Engineer: The site on this DinB-like domain-containing protein from Acidobacteriaceae mixes aromatic rings, carboxylates and histidines. How does a minibinder cover the greasy parts while satisfying the polar ones?

The target sequence: MPTYTQPTDPALLNPAALVADLRAEVERASLYFASLDEATASQPLAPGKWCTRLTVGHLIDSAGNNLQRVVRLSIDESLELPGYQQNEWVTVQRYDLRPWTEIHELWRALNLHLAHVIAQINPAHLTRIWHFNEGDVTLGFIVEDYIAHLRHHLNALPGYRA

The starting binder: MKEKFEKYLEEVKKKNPGLYIFLKMVRKVLEKNGYEEITEENLREAIERAKRIFKEIDGEFPYFDEEIEEELIYELFYN

The two are predicted to dock like this:
């Protein structure tokens, strides 16, 4: 079973810098989302792919799952919790039925809260381990991966400049 | 071979932070199994394991595709 029991790169052990990056990305993405109308947000990005609305729905799920991981590892020395299934989560929540404005406003609010929570992480907790079915990762890795995953999806959106 | 892998990892760090994170996971998988003698076979197996790990973490794996995998194989074993 592979594990990451150590913090990554020393630059990634600086929560203030990571939070600043996350907040900046949230502000940039919020302006981009507000510039899109319902029709544009509902257009599939490519045949068989999500539209922007559903992509942001996945990003809400990512924020929600990672908020749980961060909060629980701030309380307990370790965490056992399964991951999530991206397609099933987006489908069951019926993001397709929600107005675009409501979706990106929820996304923004949740990410601003998550940024606040990340900023409050006790550095001594960064080595605590989340155990899931396929492996183990540290809290530090969770924070590092969250921002990279967010940027990956945003950079795939037409006309977004990360 | 692990020296070449580590050189590739350092080059990626600056160019593609998401791929860097993925490859750090591949390294950890290999460290349990075959890092001292990386072969094309055990590297591909480690990549597949890392993909499953990231699918559980992120719900889907976004950082790595077939094209990138073949480039890595070429750089390590055929260049």
């Amino acid at each position: 079973m592979p594990t990451y029991t150590q913090p990554t790169d020393p630059a990634l052990l600086n929560p203030a810098a990571l939070v600043a990056d996350l907040r900046a990305e949230v502000e940039r993405a919020s302006l981009y989302f507000a510039s899109l109308d319902e029709a544009t947000a509902s257009q599939p990005l490519a045949p068989g792919k999500w539209c922007t609305r559903l992509t942001v729905g996945h990003l809400i799920d990512s924020a929600g799952n990672n908020l749980q991981r961060v909060v629980r590892l701030s309380i307990d020395e370790s965490l056992e919790l399964p991951g999530y299934q991206q397609n099933e989560w987006v489908t069951v929540q019926r993001y397709d039925l929600r107005p675009w404005t409501e979706i990106h406003e929820l996304w923004r609010a949740l990410n601003l809260h998550l940024a606040h929570v990340i900023a409050q992480i006790n550095p001594a907790h960064l080595t605590r381990i989340w155990h899931f079915n396929e492996g183990d990762v540290t809290l530090g890795f969770i924070v590092e991966d969250y921002i990279a995953h967010l940027r990956h999806h945003l950079n795939a959106l037409p006309g977004y400049r990360a | 071979m692990k020296e070449k892998f580590e050189k590739y990892l350092e080059e990626v760090k600056k160019k593609n932070p998401g791929l860097y994170i993925f490859l750090k996971m591949v390294r950890k998988v290999l460290e349990k199994n075959g890092y001292e003698e990386i072969t094309e076979e055990n590297l591909r197996e480690a990549i597949e394991r890392a993909k499953r790990i990231f699918k559980e973490i992120d719900g889907e794996f976004p950082y790595f595709d077939e094209e990138i995998e073949e480039e890595l194989i070429y750089e390590l074993f055929y260049n």

Analyst: All structures and binding outcomes here are computed predictions, not measurements.

Engineer: The first trial pairs p.Ile57Asn with p.Tyr63Phe. Binder Ile57 rests on target Trp130, Phe132 and Phe141, while Tyr63 hydrogen-bonds to target Asp145 and His149. Do we lose affinity?

Analyst: Yes, predicted affinity falls steeply, and no reliable binding mode emerges. An amide probably suits that aromatic patch poorly, though the missing hydroxyl may also matter.

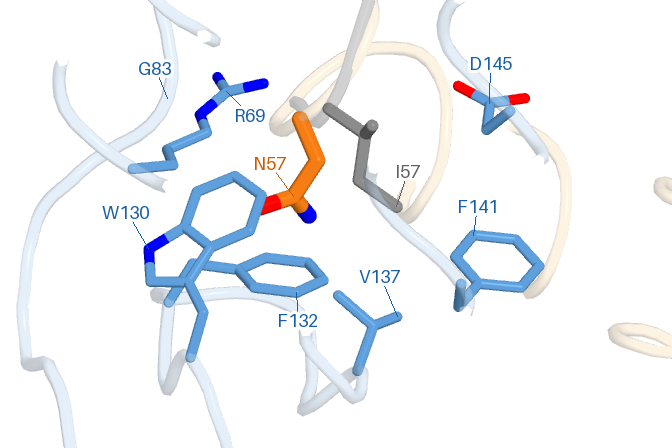
The p.Ile57Asn variant overlaid on the earlier pose near Trp130, Phe132 and Phe141, with the old side chain gray, the new orange and target residues blue. The close-ups each come from a single predicted structure, whose polar contacts are dashed; some don't hold up in repeat predictions, and the text doesn't count them.

Engineer: Binder Ile21 touches target Phe141 and Glu144, and Gly59 pairs backbones with target Gln86. Are p.Ile21Ala and p.Gly59Arg beneficial?

Analyst: No, they are predicted to be highly detrimental, leaving the placement uncertain. Alanine may cover too little, or the loop may need glycine's flexibility.

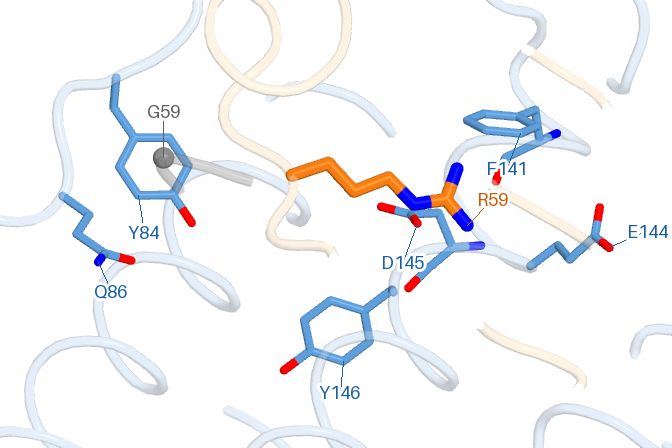
The p.Gly59Arg variant overlaid on the earlier pose near target Tyr84, Gln86 and Asp145.

Engineer: What about p.Ile21Tyr with p.Gly18Ser, where the glycine grazes target Ala148? Improvement or regression?

Analyst: Neither; predicted binding is on par, so we keep the starting design. Ser18 makes no lasting contact. Tyr21 reaches target Thr5 through Pro7 and bonds to Asp145, but binder Lys24 loses a salt bridge and Tyr63 its hydrogen bonds, perhaps cancelling the gain.

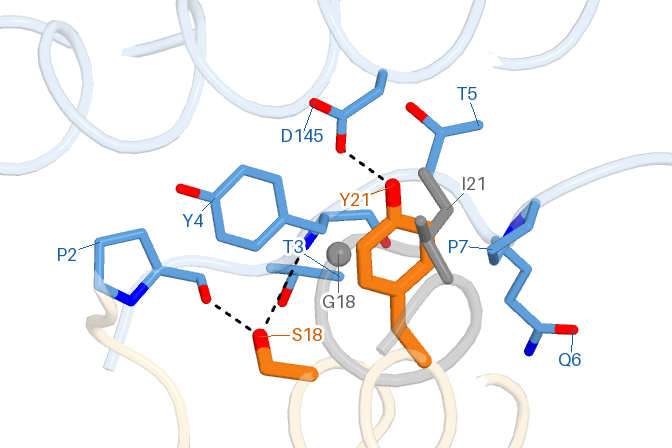
Substitutions p.Ile21Tyr and p.Gly18Ser, with target Thr5, Gln6, Pro7 and Asp145.

Engineer: Binder Ile53 lies against target Phe132 and Glu134; Glu56 hydrogen-bonds to target Gly83, Asn133 and Glu134. Do p.Ile53Phe and p.Glu56Ile cost affinity?

Analyst: Yes, predicted affinity falls. Phe53 adds target Gly135 and Ile56 reaches Trp130, but the hydrogen bonds at 56 vanish. The extra packing apparently fails to compensate.

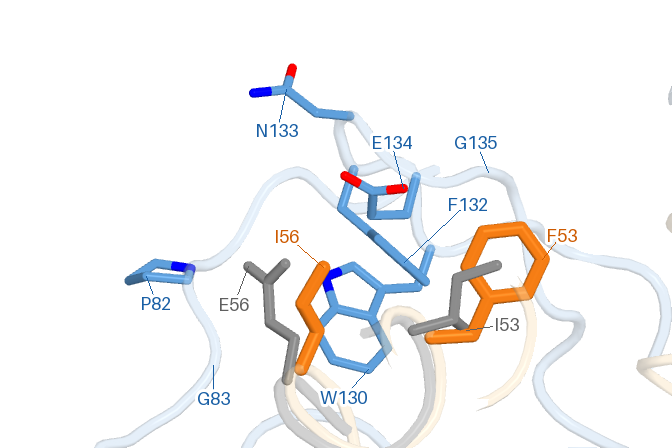
Substitutions p.Glu56Ile and p.Ile53Phe beside target Trp130, Phe132 and Glu134.

Engineer: Binder Glu60 leans on target Gln86. Does p.Glu60Asp help, together with p.Ile53Glu?

Analyst: No, the pair is predicted to be very harmful, and no dependable complex forms. Plausibly Glu53 sets a charge against target Phe132 and acidic Glu134, though Asp60 may contribute.

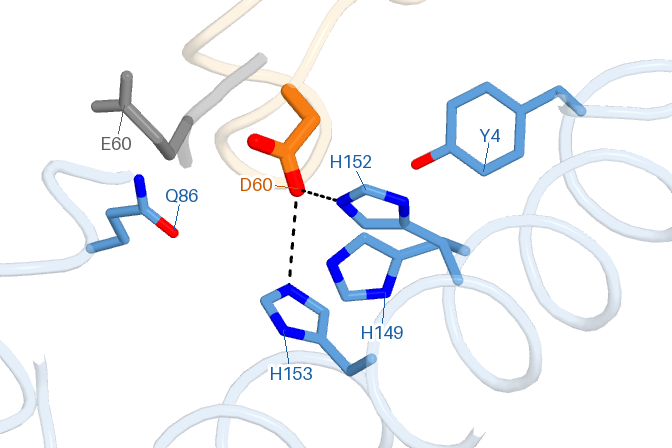
Substitution p.Glu60Asp near target Gln86, His149 and His153.

Engineer: Now p.Lys15Asn, p.Ala50Ile and p.Asp58Gln. Of the old residues only Asp58 engages the target, at Tyr84 and His149, close to like-charged Asp145. Better or worse?

Analyst: Worse, by prediction. Asn15 stays unengaged, Ile50 touches target Tyr4, and Gln58 bonds to Asp145 but gives up the backbone bond to Tyr84. Relieving repulsion seems insufficient, although three substitutions blur the cause.

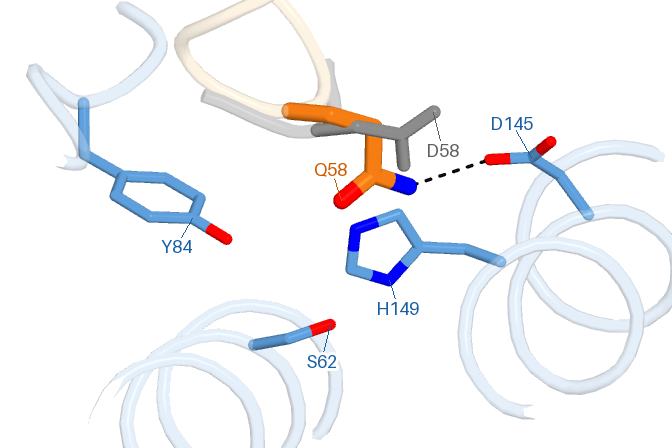
Substitution p.Asp58Gln beside target Tyr84, Asp145 and His149.

Engineer: Binder Glu56 also sits near a like charge, target Glu134, and Glu60 touches Gln86. Do we lose affinity with p.Glu56Arg and p.Glu60Arg?

Analyst: Yes, the predicted loss is large, with no credible docking. Arginine may be too bulky at 56, or unwelcome among the target histidines near 60.

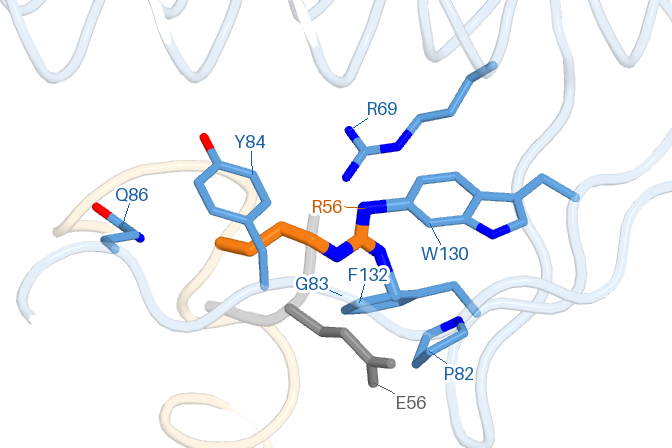
Substitution p.Glu56Arg near target Arg69, Gly83 and Phe132.

Engineer: Binder Lys28 rests on target Tyr4. Is p.Lys28Tyr beneficial alongside p.Glu60Tyr, at the Gln86 contact?

Analyst: Yes, the pair is predicted to be beneficial and becomes the current lead. Tyr60 still touches Gln86. Tyr28 lies along target Thr5 through Pro7 and hydrogen-bonds to Gln6 and Asp136, while binder Lys24 and Met25 gain Pro7. A ring with a hydroxyl may hold the target's N-terminal loop well, but neither tyrosine is tested alone.

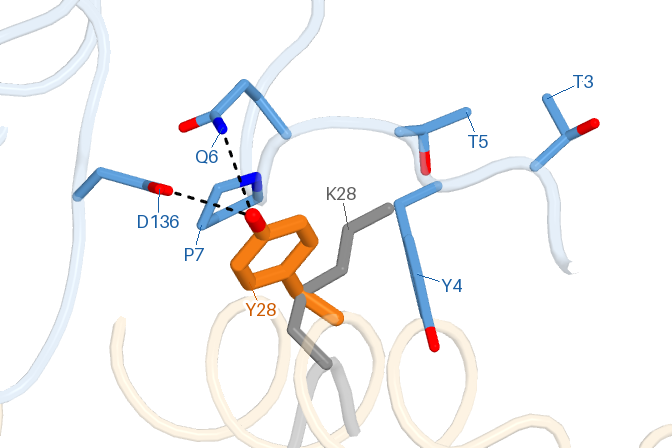
Substitution p.Lys28Tyr with target Thr5, Gln6, Pro7 and Asp136.

Engineer: Then p.Tyr28Phe, at that same contact, with p.Lys24Met. The lysine bonds to target Thr8 and forms a salt bridge with Glu144. Improvement or regression over the current lead?

Analyst: A large predicted regression. Met24 keeps only target Pro7, and Phe28 shifts to Thr3 and Tyr4. Both lose their polar bonds, suggesting that nonpolar contact alone is inadequate here.

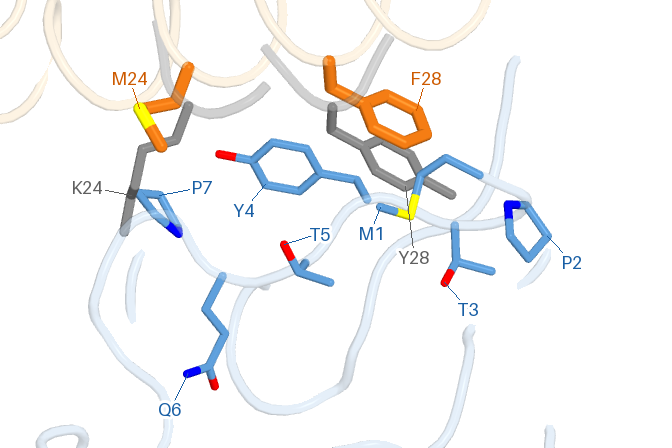
Substitutions p.Tyr28Phe and p.Lys24Met beside target Thr3, Tyr4 and Pro7.

Engineer: Next come p.Asn33Ala, p.Glu56Tyr and p.Gly59Gln. Asn33 has no stable target contact, Glu56 bonds around target Asn133, and Gly59 now just brushes Gln86. Does affinity drop?

Analyst: Yes, sharply in the prediction. Ala33 and Gln59 add essentially nothing. Tyr56 reaches target Leu81, Pro82 and Trp130, while binder Ile57 loses Phe132, so the ring may crowd its neighbour. Replacing glycine could also hurt.

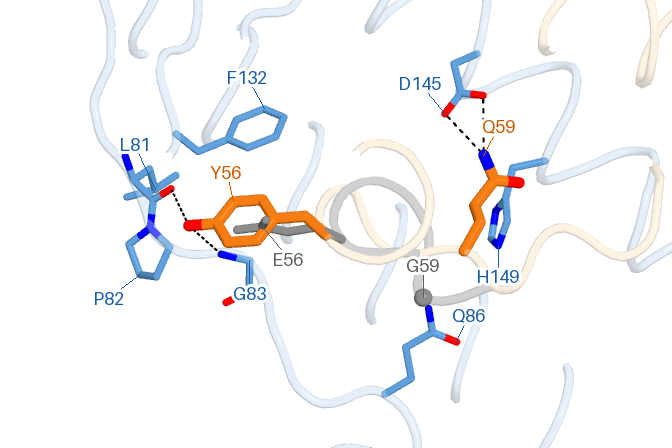
Substitutions p.Glu56Tyr and p.Gly59Gln near target Pro82, Gln86 and Phe132.

Engineer: Are p.Glu31Asp, p.Glu56Ala and p.Tyr60His beneficial? Glu31 bonds to target Thr5, Glu56 lies by Glu134, and Tyr60 rests on Gln86.

Analyst: Yes, predicted binding improves, and all three enter the current lead. Asp31 bonds to the backbone of target Thr3 and Tyr4. Ala56 touches Phe132 and pairs backbones with Tyr84, shedding the like charge. His60 hydrogen-bonds to target His58, His149 and His153. Imidazole can both donate and accept hydrogen bonds, which may suit that cluster, but the credit is shared.

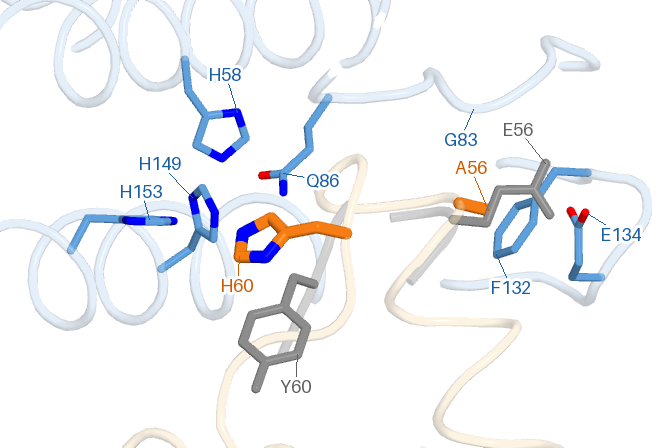
Substitutions p.Glu56Ala and p.Tyr60His with target Phe132, His58, His149 and His153.

Engineer: Consider p.Tyr28Trp, p.Lys32Arg and p.Asp58Glu. Tyr28 spans target Tyr4 through Pro7, Lys32 is unengaged, and Asp58 meets Tyr84 and His149. Better or worse?

Analyst: Far worse, as modelled. Trp28 covers only target Thr5 and Gln6, and Arg32 stays unengaged. Glu58 adds bonds to target Ser62 and Asn66, yet binder Ile57 loses Val137 and Pro62 loses His149. The larger side chains may disturb the fit.

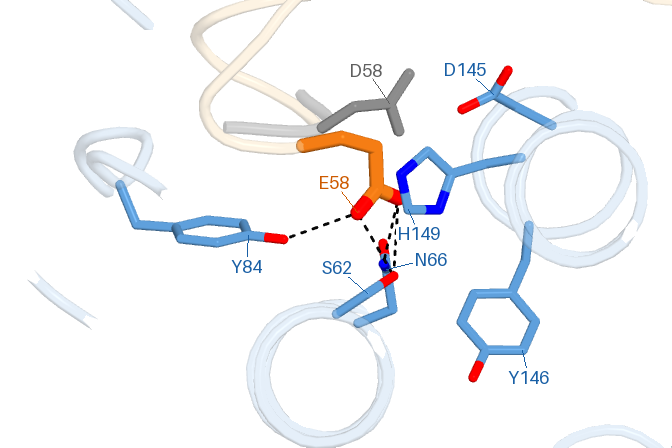
Substitution p.Asp58Glu beside target Ser62, Asn66 and Tyr84.

Engineer: Binder Arg49 bonds to target Glu134's backbone, Ile57 covers Trp130, Phe132 and Val137, and Tyr63 bonds to Asp145 and His149. Do p.Arg49Met, p.Ile57Val and p.Tyr63Phe lose affinity?

Analyst: Yes, predicted affinity falls. Met49 disengages, Val57 trades target Val137 for Phe141, and Phe63 keeps its packing without the hydrogen bonds, a plausible cost. Since Phe63 still docks here, Asn57 looks the likelier culprit in the first trial.

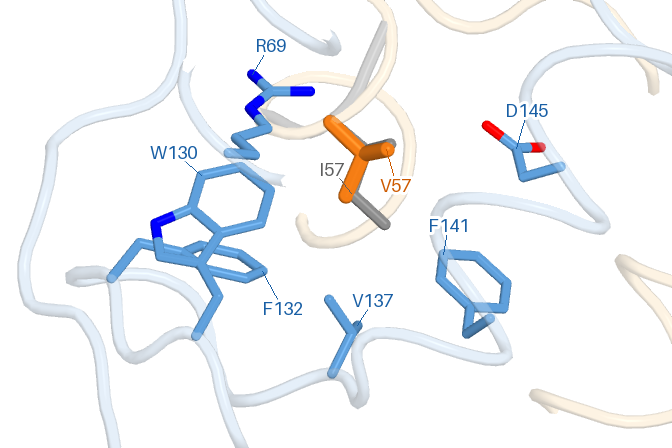
Substitution p.Ile57Val against target Trp130, Phe132 and Phe141.

Engineer: Binder Asp58 and Gly59 make backbone bonds to target Tyr84 and Gln86. Are p.Asp58Ala and p.Gly59Thr helpful?

Analyst: No, they are predicted to be severely detrimental, leaving no trustworthy arrangement. These residues may shape the turn out of the third helix, which branched threonine could strain.

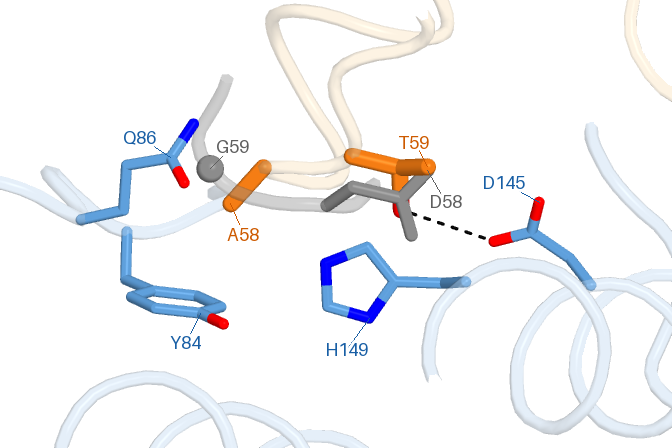
Substitutions p.Asp58Ala and p.Gly59Thr near target Tyr84, Gln86 and Asp145.

Engineer: Neither binder Phe61 nor Phe64 steadily touches the target. Are p.Phe61Asn and p.Phe64Leu an improvement or a regression?

Analyst: A predicted improvement, so both join the current lead. Neither new residue engages the target. Binder Tyr28 regains its bond to target Asp136, while His60 loses some packing. The contacts don't explain the gain; the loop's own conformation might.

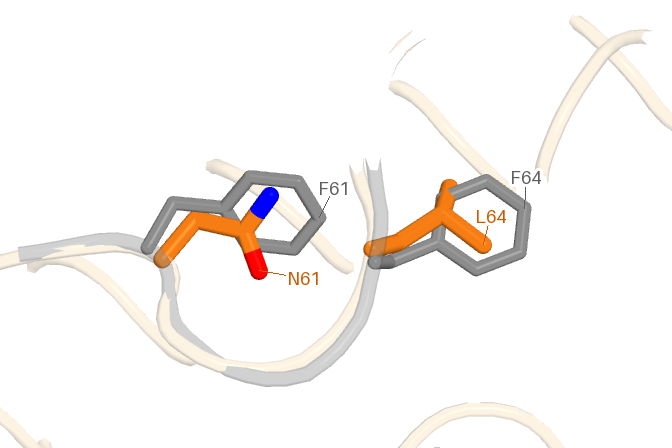
Substitutions p.Phe61Asn and p.Phe64Leu, with no target residue close enough to draw.

Engineer: Binder Lys24 engages target Pro7, Thr8 and Glu144, Met25 touches Pro7 and Phe141, and Lys55 skims Tyr84. Do p.Lys24Arg, p.Met25Lys and p.Lys55Glu cost affinity?

Analyst: Yes, predicted affinity drops heavily. Arg24 keeps only the salt bridge, Lys25 only Phe141, and Glu55 remains marginal. Releasing the target's N-terminal loop and placing a charge beside Phe141 are plausible causes.

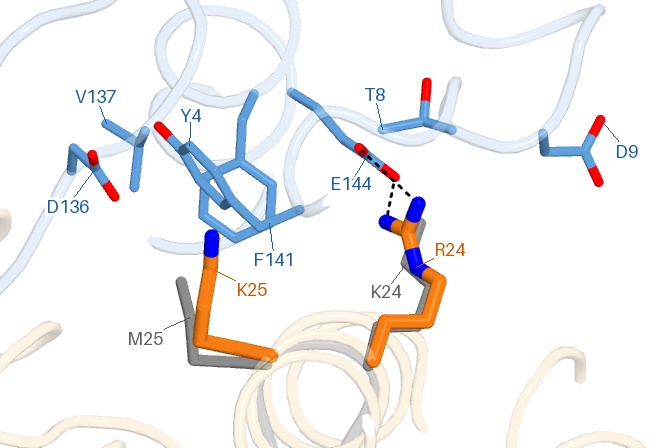
Substitutions p.Lys24Arg and p.Met25Lys near target Thr8, Phe141 and Glu144.

Engineer: Which design is best overall?

Analyst: The one carrying p.Lys28Tyr, p.Glu31Asp, p.Glu56Ala, p.Glu60His, p.Phe61Asn and p.Phe64Leu. It is predicted to bind far better than the start, with a confidently modelled interface.

Its sequence: MKEKFEKYLEEVKKKNPGLYIFLKMVRYVLDKNGYEEITEENLREAIERAKRIFKAIDGHNPYLDEEIEEELIYELFYN

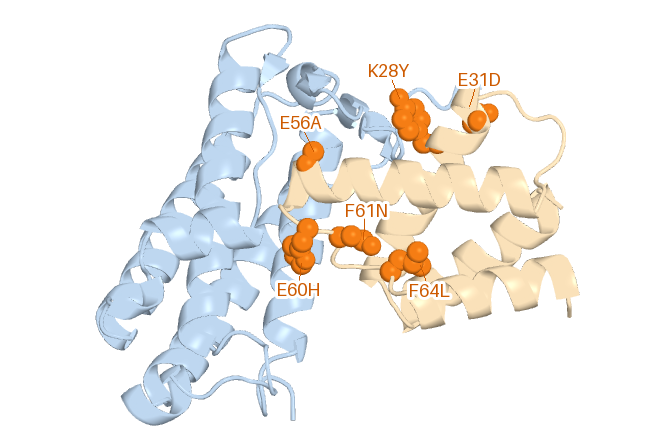
The final complex, target pale blue and binder pale orange, with side chains that differ from the start as orange spheres.

Engineer: So what does this target want?

Analyst: The predictions favor nonpolar binder residues, Ile21, Met25, Ile53, Phe54 and Ile57, over the patch formed by target Trp130, Phe132, Val137 and Phe141. Around it they favor side chains that both pack and make polar bonds: Lys24 for target Thr8 and Glu144, Tyr28 for the N-terminal loop and Asp136, His60 for the histidine cluster, and Tyr63 for Asp145 and His149. They also favor a compact turn of Ala56, Asp58 and Gly59, bonding through its backbone to target Tyr84 and Gln86.

Most substitutions come in groups, so individual preferences are inferences. The predictions argue against polar or charged groups at binder positions 25, 53 and 57, bulk at 56, replacing Asp58 or Gly59, and removing the hydroxyls at 28 and 63.